Biochemist: The target is the mycothiol-dependent maleylpyruvate isomerase metal-binding domain-containing protein from Nocardioides.

Target sequence: MSQPIVTLSRALDQASDVLATVHADDLDKPTPCGDWSVRDLAAHLAVGPARFLQMSRGEEVDWSSDARVPDGTWATTFRAGADDLIHHWHGEPADKAAGAGWQTAEVAVHTWDLARALGRDSDLDDEVAEAGLAFLTGALTEDNRGSVFAPPVSVPDDASPYDRLAAFAGRDPRA

Starting minibinder sequence: MVEFLRRQARKVIALFKADKRPPPYPLLLILAVASAIMLTDSPEDKRRLQEIRDEGQREVAEA

The two are predicted to dock like this:
């Protein structure tokens, strides 16, 4: 299995673990994603792998599928999509594997958003953060961040890789 | 690839304009288009993908 796919698999496992910790009492909590609640973010993350797969195959994407994720089903839904996505990548030639990088970055940022909202800012996987940051620094410039990403936030030189990822994505990891 | 991403970008922009909820829909598309830009060998396809990215950002900013 090529390195980009190994890194994506680790990002998916981490996201699944965080999703599994969401309780009913958490659902109305705010998240770093604008005005999204934990319920909104969990649903978005849950259908992400299936959506990534549709995009990777050039299939028509259902952009409203997160609105139909029942409460409490997030981790199960996510794992099913993640298994299908990894199976897809195993079937791809090695020279296409770099295309998994954006999926790692998207999952890594939202995993942090969810973990932060839950107050479970424990040991997130720094190697996933490093890969996500590497993709974002190559893909995002001042000119193309637009209104989607708030400006990067300054962090100390000794900040963890995950703090650096969050800060580059416009979140304040010390907030 | 290019026409597929153009079609998805237009769907996401329309959804974003109709739904006042936040940026994760545009984020996913921006990252996917950025990946396609990095991976394409065709200068013409690269330019077309850059146009899709720029249109999406402009439309989101105006919403």
């Amino acid at each position: 299995m090529s390195q980009p796919i190994v890194t994506l698999s680790r990002a998916l496992d981490q996201a699944s673990d965080v999703l599994a910790t969401v309780h009913a009492d958490d659902l109305d909590k705010p998240t770093p994603c604008g005005d999204w609640s934990v319920r909104d973010l969990a649903a978005h993350l849950a259908v992400g792998p299936a959506r990534f797969l549709q995009m990777s195959r050039g299939e028509e994407v259902d952009w409203s599928s997160d609105a139909r994720v029942p409460d409490g089903t997030w981790a199960t839904t996510f794992r099913a999509g993640a298994d299908d996505l990894i199976h897809h990548w195993h079937g791809e030639p090695a020279d296409k594997a770099a295309g998994a990088g954006w999926q790692t970055a998207e999952v890594a940022v939202h995993t942090w958003d969810l973990a932060r909202a839950l107050g479970r800012d424990s040991d997130l996987d720094d190697e996933v953060a490093e890969a996500g940051l590497a993709f974002l620094t190559g893909a995002l410039t001042e000119d193309n961040r637009g209104s989607v990403f708030a400006p990067p936030v300054s962090v100390p030189d000794d900040a963890s890789p995950y703090d650096r990822l969050a800060a580059f994505a416009g979140r304040d990891p010390r907030a | 690839m290019v026409e597929f991403l153009r079609r998805q970008a237009r769907k996401v922009i329309a959804l974003f304009k109709a739904d006042k909820r936040p940026p994760p829909y545009p984020l996913l598309l921006i990252l996917a288009v950025a990946s396609a830009i990095m991976l394409t060998d065709s200068p013409e396809d690269k330019r077309r993908l850059q146009e899709i990215r720029d249109e999406g950002q402009r439309e989101v900013a105006e919403a």

However plausible, all structures and outcomes here are computed, not measured.

What happens if the binder's leucine 5 goes to methionine and its tyrosine 25 to phenylalanine?

Structural biologist: Leu5, in helix 1, grazes target Met55, while Tyr25, in helix 2, hydrogen-bonds to target Asp66. Predicted binding is essentially unchanged, so the parent sequence stays. Met5 rests against Met55, but Phe25, lacking the hydroxyl, has no lasting partner. The effects may be small or may cancel.

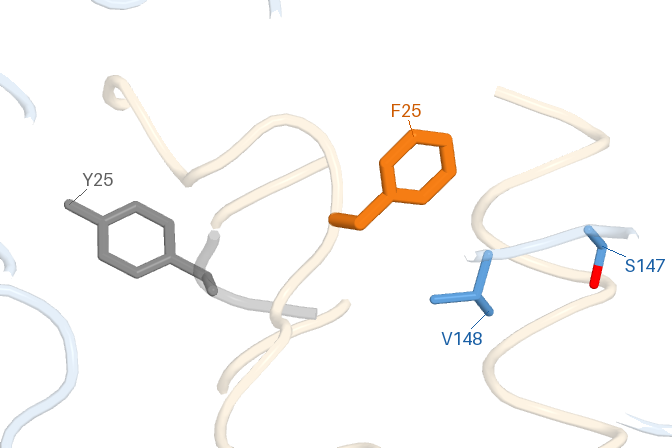
Tyrosine 25 to phenylalanine, overlaid on the new pose with target Ser147 and Val148; the old side chain is gray, the new one orange and target residues blue. The close-ups each come from a single predicted structure, whose polar contacts are dashed; the text follows the consensus of the predictions, so the two can differ.

Biochemist: What about valine 12 to glycine with tyrosine 25 to glycine?

Structural biologist: Val12, in helix 1, lies against target Trp63, and Tyr25 meets target Asp66. This mutant underperforms in silico and cannot be placed reliably. Glycine removes packing surface and loosens helices, so either replacement could be responsible.

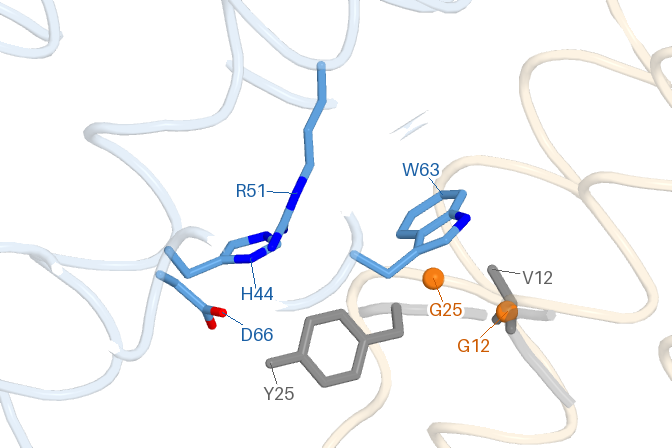
Valine 12 and tyrosine 25 to glycine, with target His44, Arg51, Trp63 and Asp66.

Biochemist: And arginine 21 to proline with serine 35 to alanine?

Structural biologist: Arg21, in the loop before helix 2, forms a salt bridge with target Asp40. Ser35, within that helix, touches target Trp102 and Phe135. The predicted effect is negative, and the binding geometry is uncertain. A lost charge, a stiffer loop or a missing hydroxyl could each contribute.

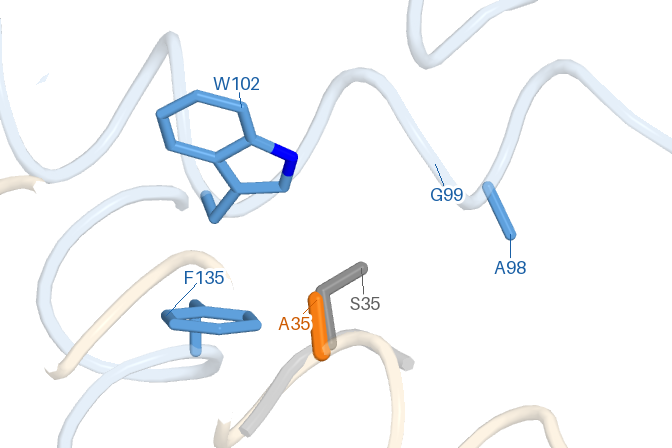
Serine 35 to alanine, with target Trp102 and Phe135.

Biochemist: How does glutamine 8 to glutamate fare?

Structural biologist: From helix 1, Gln8 hydrogen-bonds to target Glu60 and Trp63 and touches Val61. Predicted binding is weaker, with no dependable pose. Glutamate cannot donate hydrogen bonds as the amide does, and its charge probably repels Glu60.

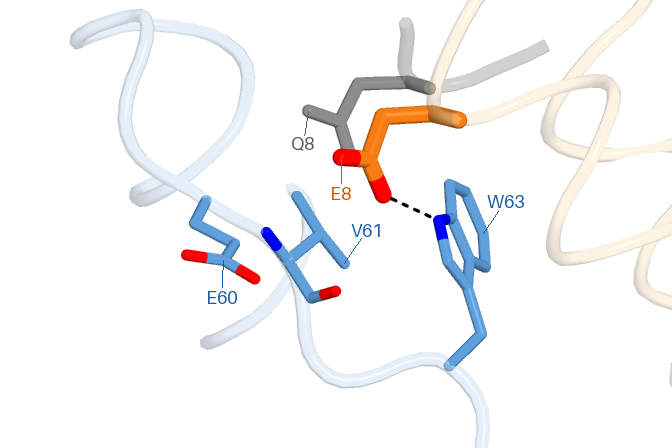
Glutamine 8 to glutamate, with target Glu60, Val61 and Trp63.

Biochemist: What about lysine 11 to alanine, a turn further along?

Structural biologist: Lys11 pairs with the charge of target Glu60 and lies against Trp63. The mutant underperforms in silico, and its placement is unclear. Alanine is presumably too short to cover the tryptophan ring, and it offers no charge to compensate.

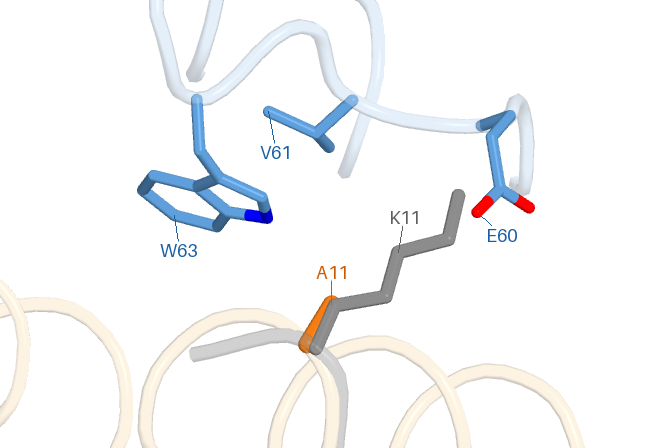
Lysine 11 to alanine, with target Glu60, Val61 and Trp63.

Biochemist: What does proline 23 to aspartate do?

Structural biologist: Pro23 begins helix 2 and has no persistent target contact. The predicted effect is neutral, so the starting design is still the parent sequence. Asp23 only brushes target Cys33, Val148 and Arg171, while binder Val60 reaches Val148. These contacts apparently add little.

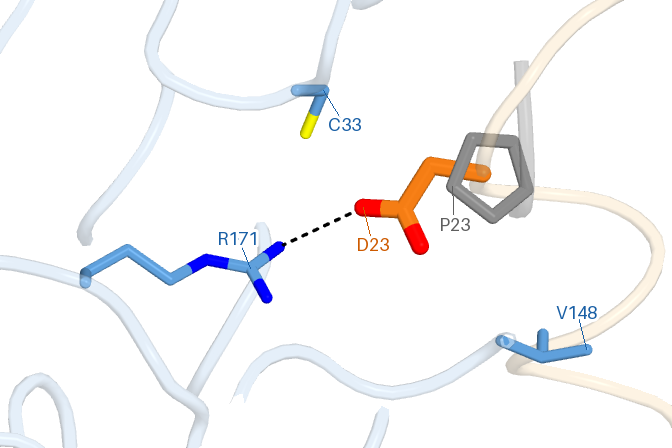
Proline 23 to aspartate, with target Cys33, Val148 and Arg171.

Biochemist: And leucine 27 to glutamine?

Structural biologist: Leu27, in helix 2, sits against target Glu106, His110 and Phe149. Predicted binding is far stronger, and this mutant becomes the parent sequence. Gln27 hydrogen-bonds to the backbone of target Val148 and fits against Val148 and Phe149. Binder Arg21, Pro24 and Leu28 gain contacts with target Asp35, Cys33 and Glu106, respectively. An amide likely suits this partly polar site because it can satisfy a backbone group that leucine cannot.

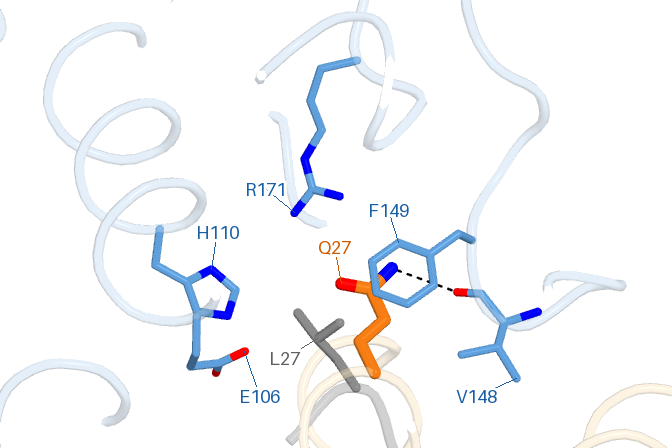
Leucine 27 to glutamine, with target Glu106, His110, Val148 and Phe149.

Biochemist: How about leucine 31 to alanine with alanine 32 to glutamine?

Structural biologist: Both are in helix 2 and touch target Trp102; Leu31 also reaches target Glu106, Phe135, Leu136 and Phe149. The predicted effect is strongly negative, and no trustworthy pose emerges. Alanine may leave a hydrophobic hollow unfilled, or glutamine may crowd Trp102, but the two cannot be separated here.

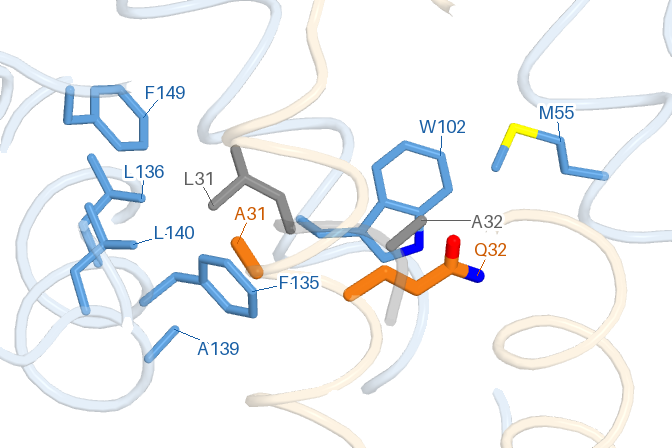
Leucine 31 to alanine and alanine 32 to glutamine, with target Trp102, Phe135, Leu136 and Phe149.

Biochemist: What happens with glutamine 57 to asparagine?

Structural biologist: Gln57, in helix 3, hydrogen-bonds to the backbone of target Asn144 and touches Val148. The mutant roughly matches the parent sequence in silico and is not kept. Asn57 retains that bond and leans on target Gly146 instead, so the shorter amide seems sufficient.

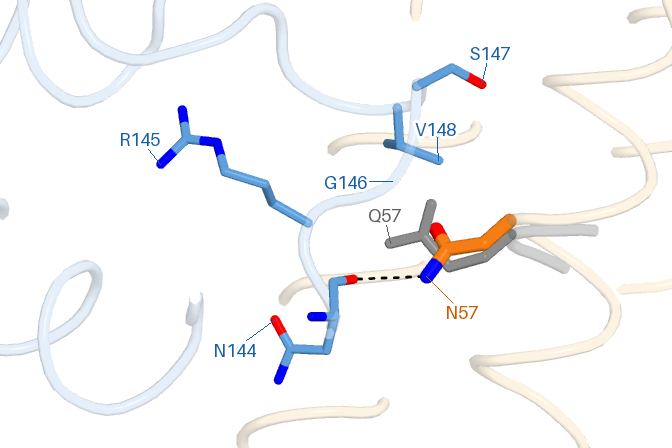
Glutamine 57 to asparagine, with target Asn144 through Val148.

Biochemist: And proline 23 to leucine?

Structural biologist: In the current parent sequence, Pro23 just skims target Gly34. The mutant outperforms it in silico by a wide margin and takes its place. Leu23 settles against target Val148. Binder Arg21 leaves target Asp35 and Asp40 for the backbone of Trp63 and Ser64, and binder Leu31 loses target Glu106. Since aspartate here makes little difference, hydrophobic contact is a likelier explanation than simply removing proline.

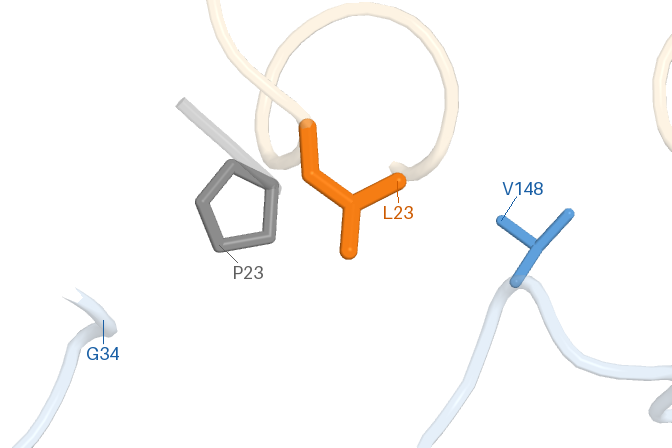
Proline 23 to leucine, with target Gly34 and Val148.

Biochemist: What about lysine 11 to tyrosine?

Structural biologist: Lys11 still bridges to target Glu60 and covers Trp63. Predicted binding holds about level, and lysine stays. Tyr11 keeps the Trp63 contact without the salt bridge, while binder Leu15 loses Trp63 and binder Arg21 loses its bond to target Ser64. Alongside the alanine result, this suggests that bulk against Trp63 can do the job without a charge.

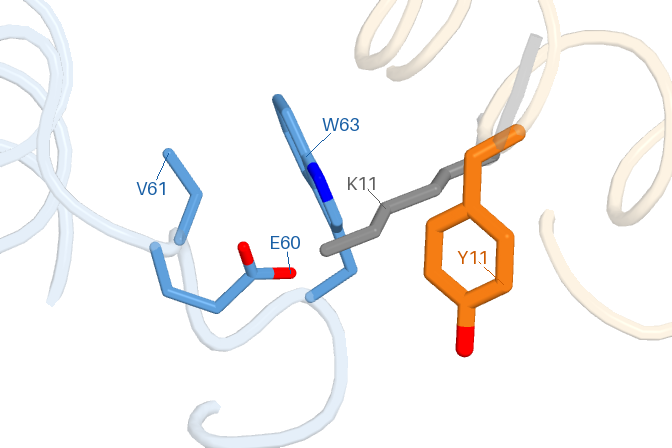
Lysine 11 to tyrosine, with target Glu60, Val61 and Trp63.

Biochemist: How does arginine 21 to serine compare?

Structural biologist: Arg21 now hydrogen-bonds to the target backbone at Trp63 and Ser64 and forms a salt bridge with Asp66. The predicted effect is negligible, so the parent sequence stands. Ser21 keeps the Trp63 bond, and binder Gln8 and Lys11 gain bonds to the backbone of target Val61, perhaps offsetting the losses.

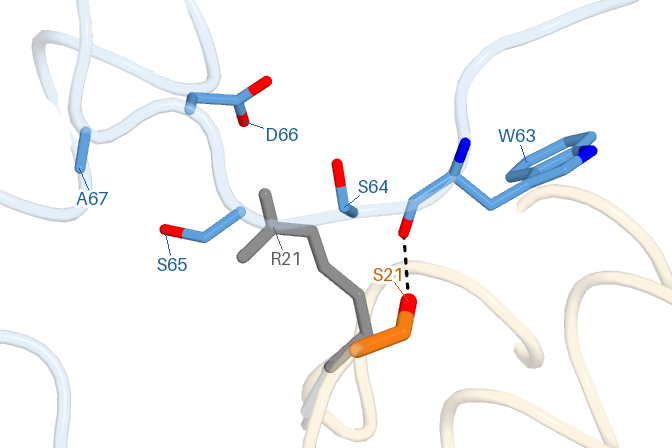
Arginine 21 to serine, with target Trp63, Ser64 and Asp66.

Biochemist: And arginine 7 to asparagine?

Structural biologist: Arg7, in helix 1, makes a salt bridge with target Glu60. Predicted binding is weaker, so arginine remains. Asn7 finds no stable partner, and binder Arg21 loses its bond to target Ser64. A short, neutral side chain probably serves this acidic spot less well.

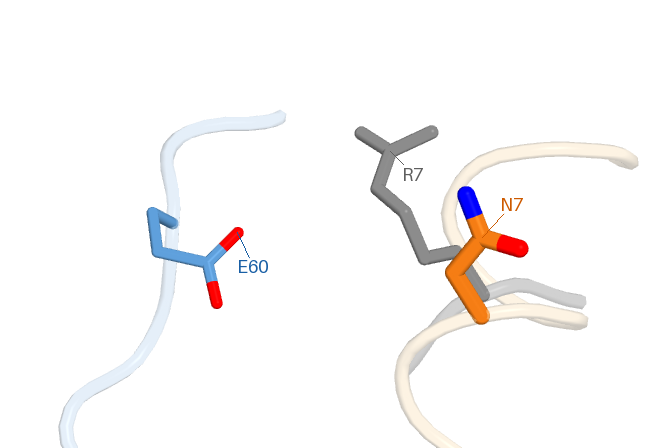
Arginine 7 to asparagine, with target Glu60.

Biochemist: What about proline 22 to leucine with arginine 53 to isoleucine?

Structural biologist: Pro22, in the loop, rests on target Trp36, and Arg53, in helix 3, on target Asn144. The predicted effect is positive, and both replacements enter the parent sequence. Leu22 only grazes Trp36 and Ile53 still meets Asn144, which hardly explains the gain.

Elsewhere, binder Arg21 trades its bonds to target Trp63 and Ser64 for one from its own backbone to Trp36. Binder Tyr25 gains a hydrogen bond to the Trp63 backbone, and binder Gln50 one to Asn144. The binder may be settling differently, but neither replacement can take the credit alone.

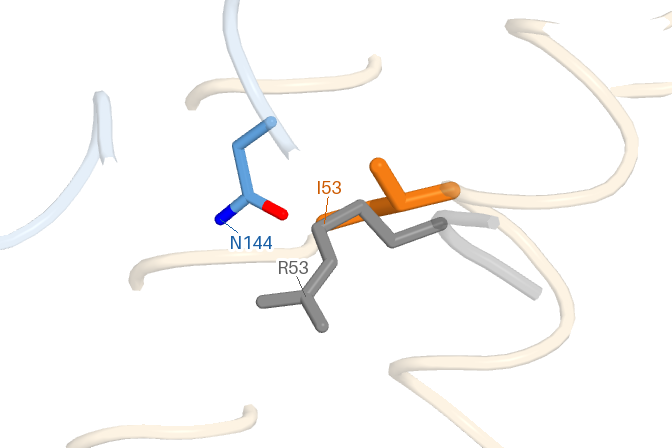
Arginine 53 to isoleucine, with target Asn144.

Biochemist: What comes of isoleucine 30 to valine with glutamine 57 to asparagine?

Structural biologist: Ile30, in helix 2, contacts target Val148 and Phe149, while Gln57 now bonds to the target backbone at Asn144, Arg145 and Ser147. Predicted binding is much the same, and neither replacement is kept. Val30 preserves the packing, and Asn57 bonds to the target backbone at Asp143, Asn144, Ser147 and Val148. Binder Val60 and Ala61 pick up Ser147, but binder Leu28 loses target Trp63, possibly an even exchange.

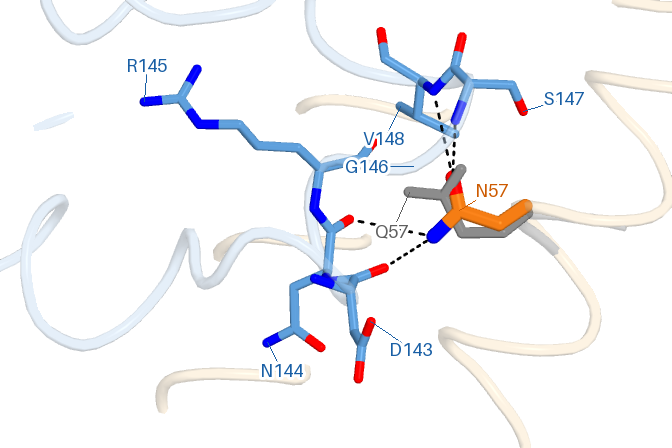
Glutamine 57 to asparagine, with target Asp143 through Val148.

Biochemist: And glutamine 57 to asparagine alone, in this parent sequence?

Structural biologist: Gln57 starts with those same backbone bonds and touches target Gly146 and Val148. The mutant performs comparably in silico, so glutamine stays. Asn57 bonds to the target backbone at Asp143, Asn144 and Ser147, suggesting that this stretch accommodates either amide.

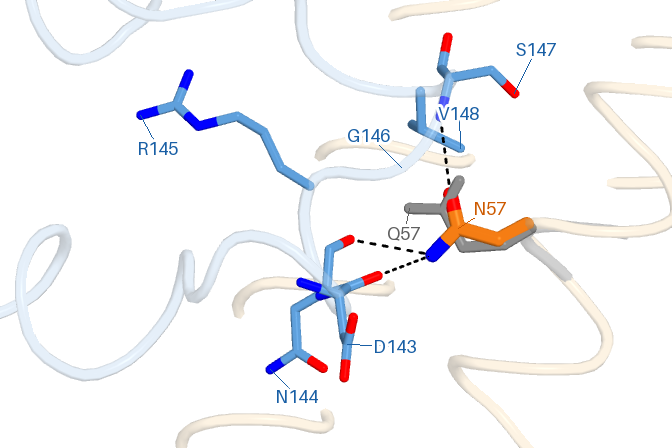
Glutamine 57 to asparagine alone, with target Asp143 through Val148.

Biochemist: Which design comes out best overall?

Structural biologist: The one combining proline 22 to leucine, proline 23 to leucine, leucine 27 to glutamine and arginine 53 to isoleucine. It far outperforms the starting design in silico, and its interface is modelled with confidence.

Its sequence is: MVEFLRRQARKVIALFKADKRLLPYPQLLILAVASAIMLTDSPEDKRRLQEIIDEGQREVAEA

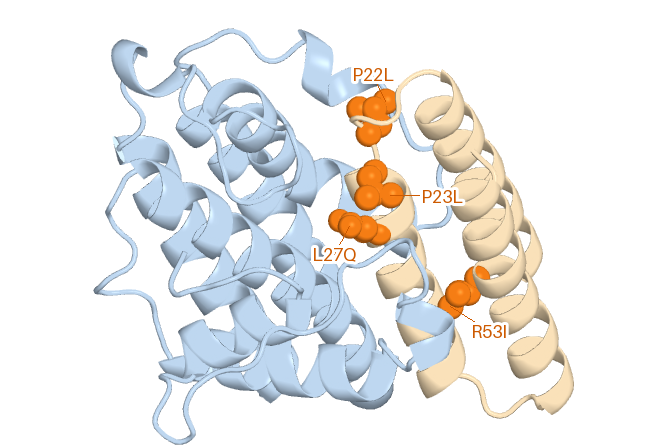
The final complex, with the target pale blue, the binder pale orange and side chains that differ from the start as orange spheres.

Biochemist: What does this target want from a binder?

Structural biologist: The predictions favor a largely hydrophobic helix 2, with binder Leu28, Leu31 and a small Ala32 against target Trp102, and Leu31 also reaching Phe135 and Phe149. The clearest gains center on target Val148: a leucine at binder position 23 to cover it, and a glutamine at 27 to bond to its backbone.

In helix 1, they favor a positive charge at 7 and a neutral amide at 8 near target Glu60, plus a long or aromatic side chain at 11 against target Trp63. In helix 3, either amide serves at 57, while Ile53 is supported only together with loop residue Leu22.

They argue against an acid at 8, asparagine at 7 and alanine at 11. As pairs, they also disfavor glycines at 12 and 25, proline at 21 with alanine at 35, and especially shrinking 31 while enlarging 32.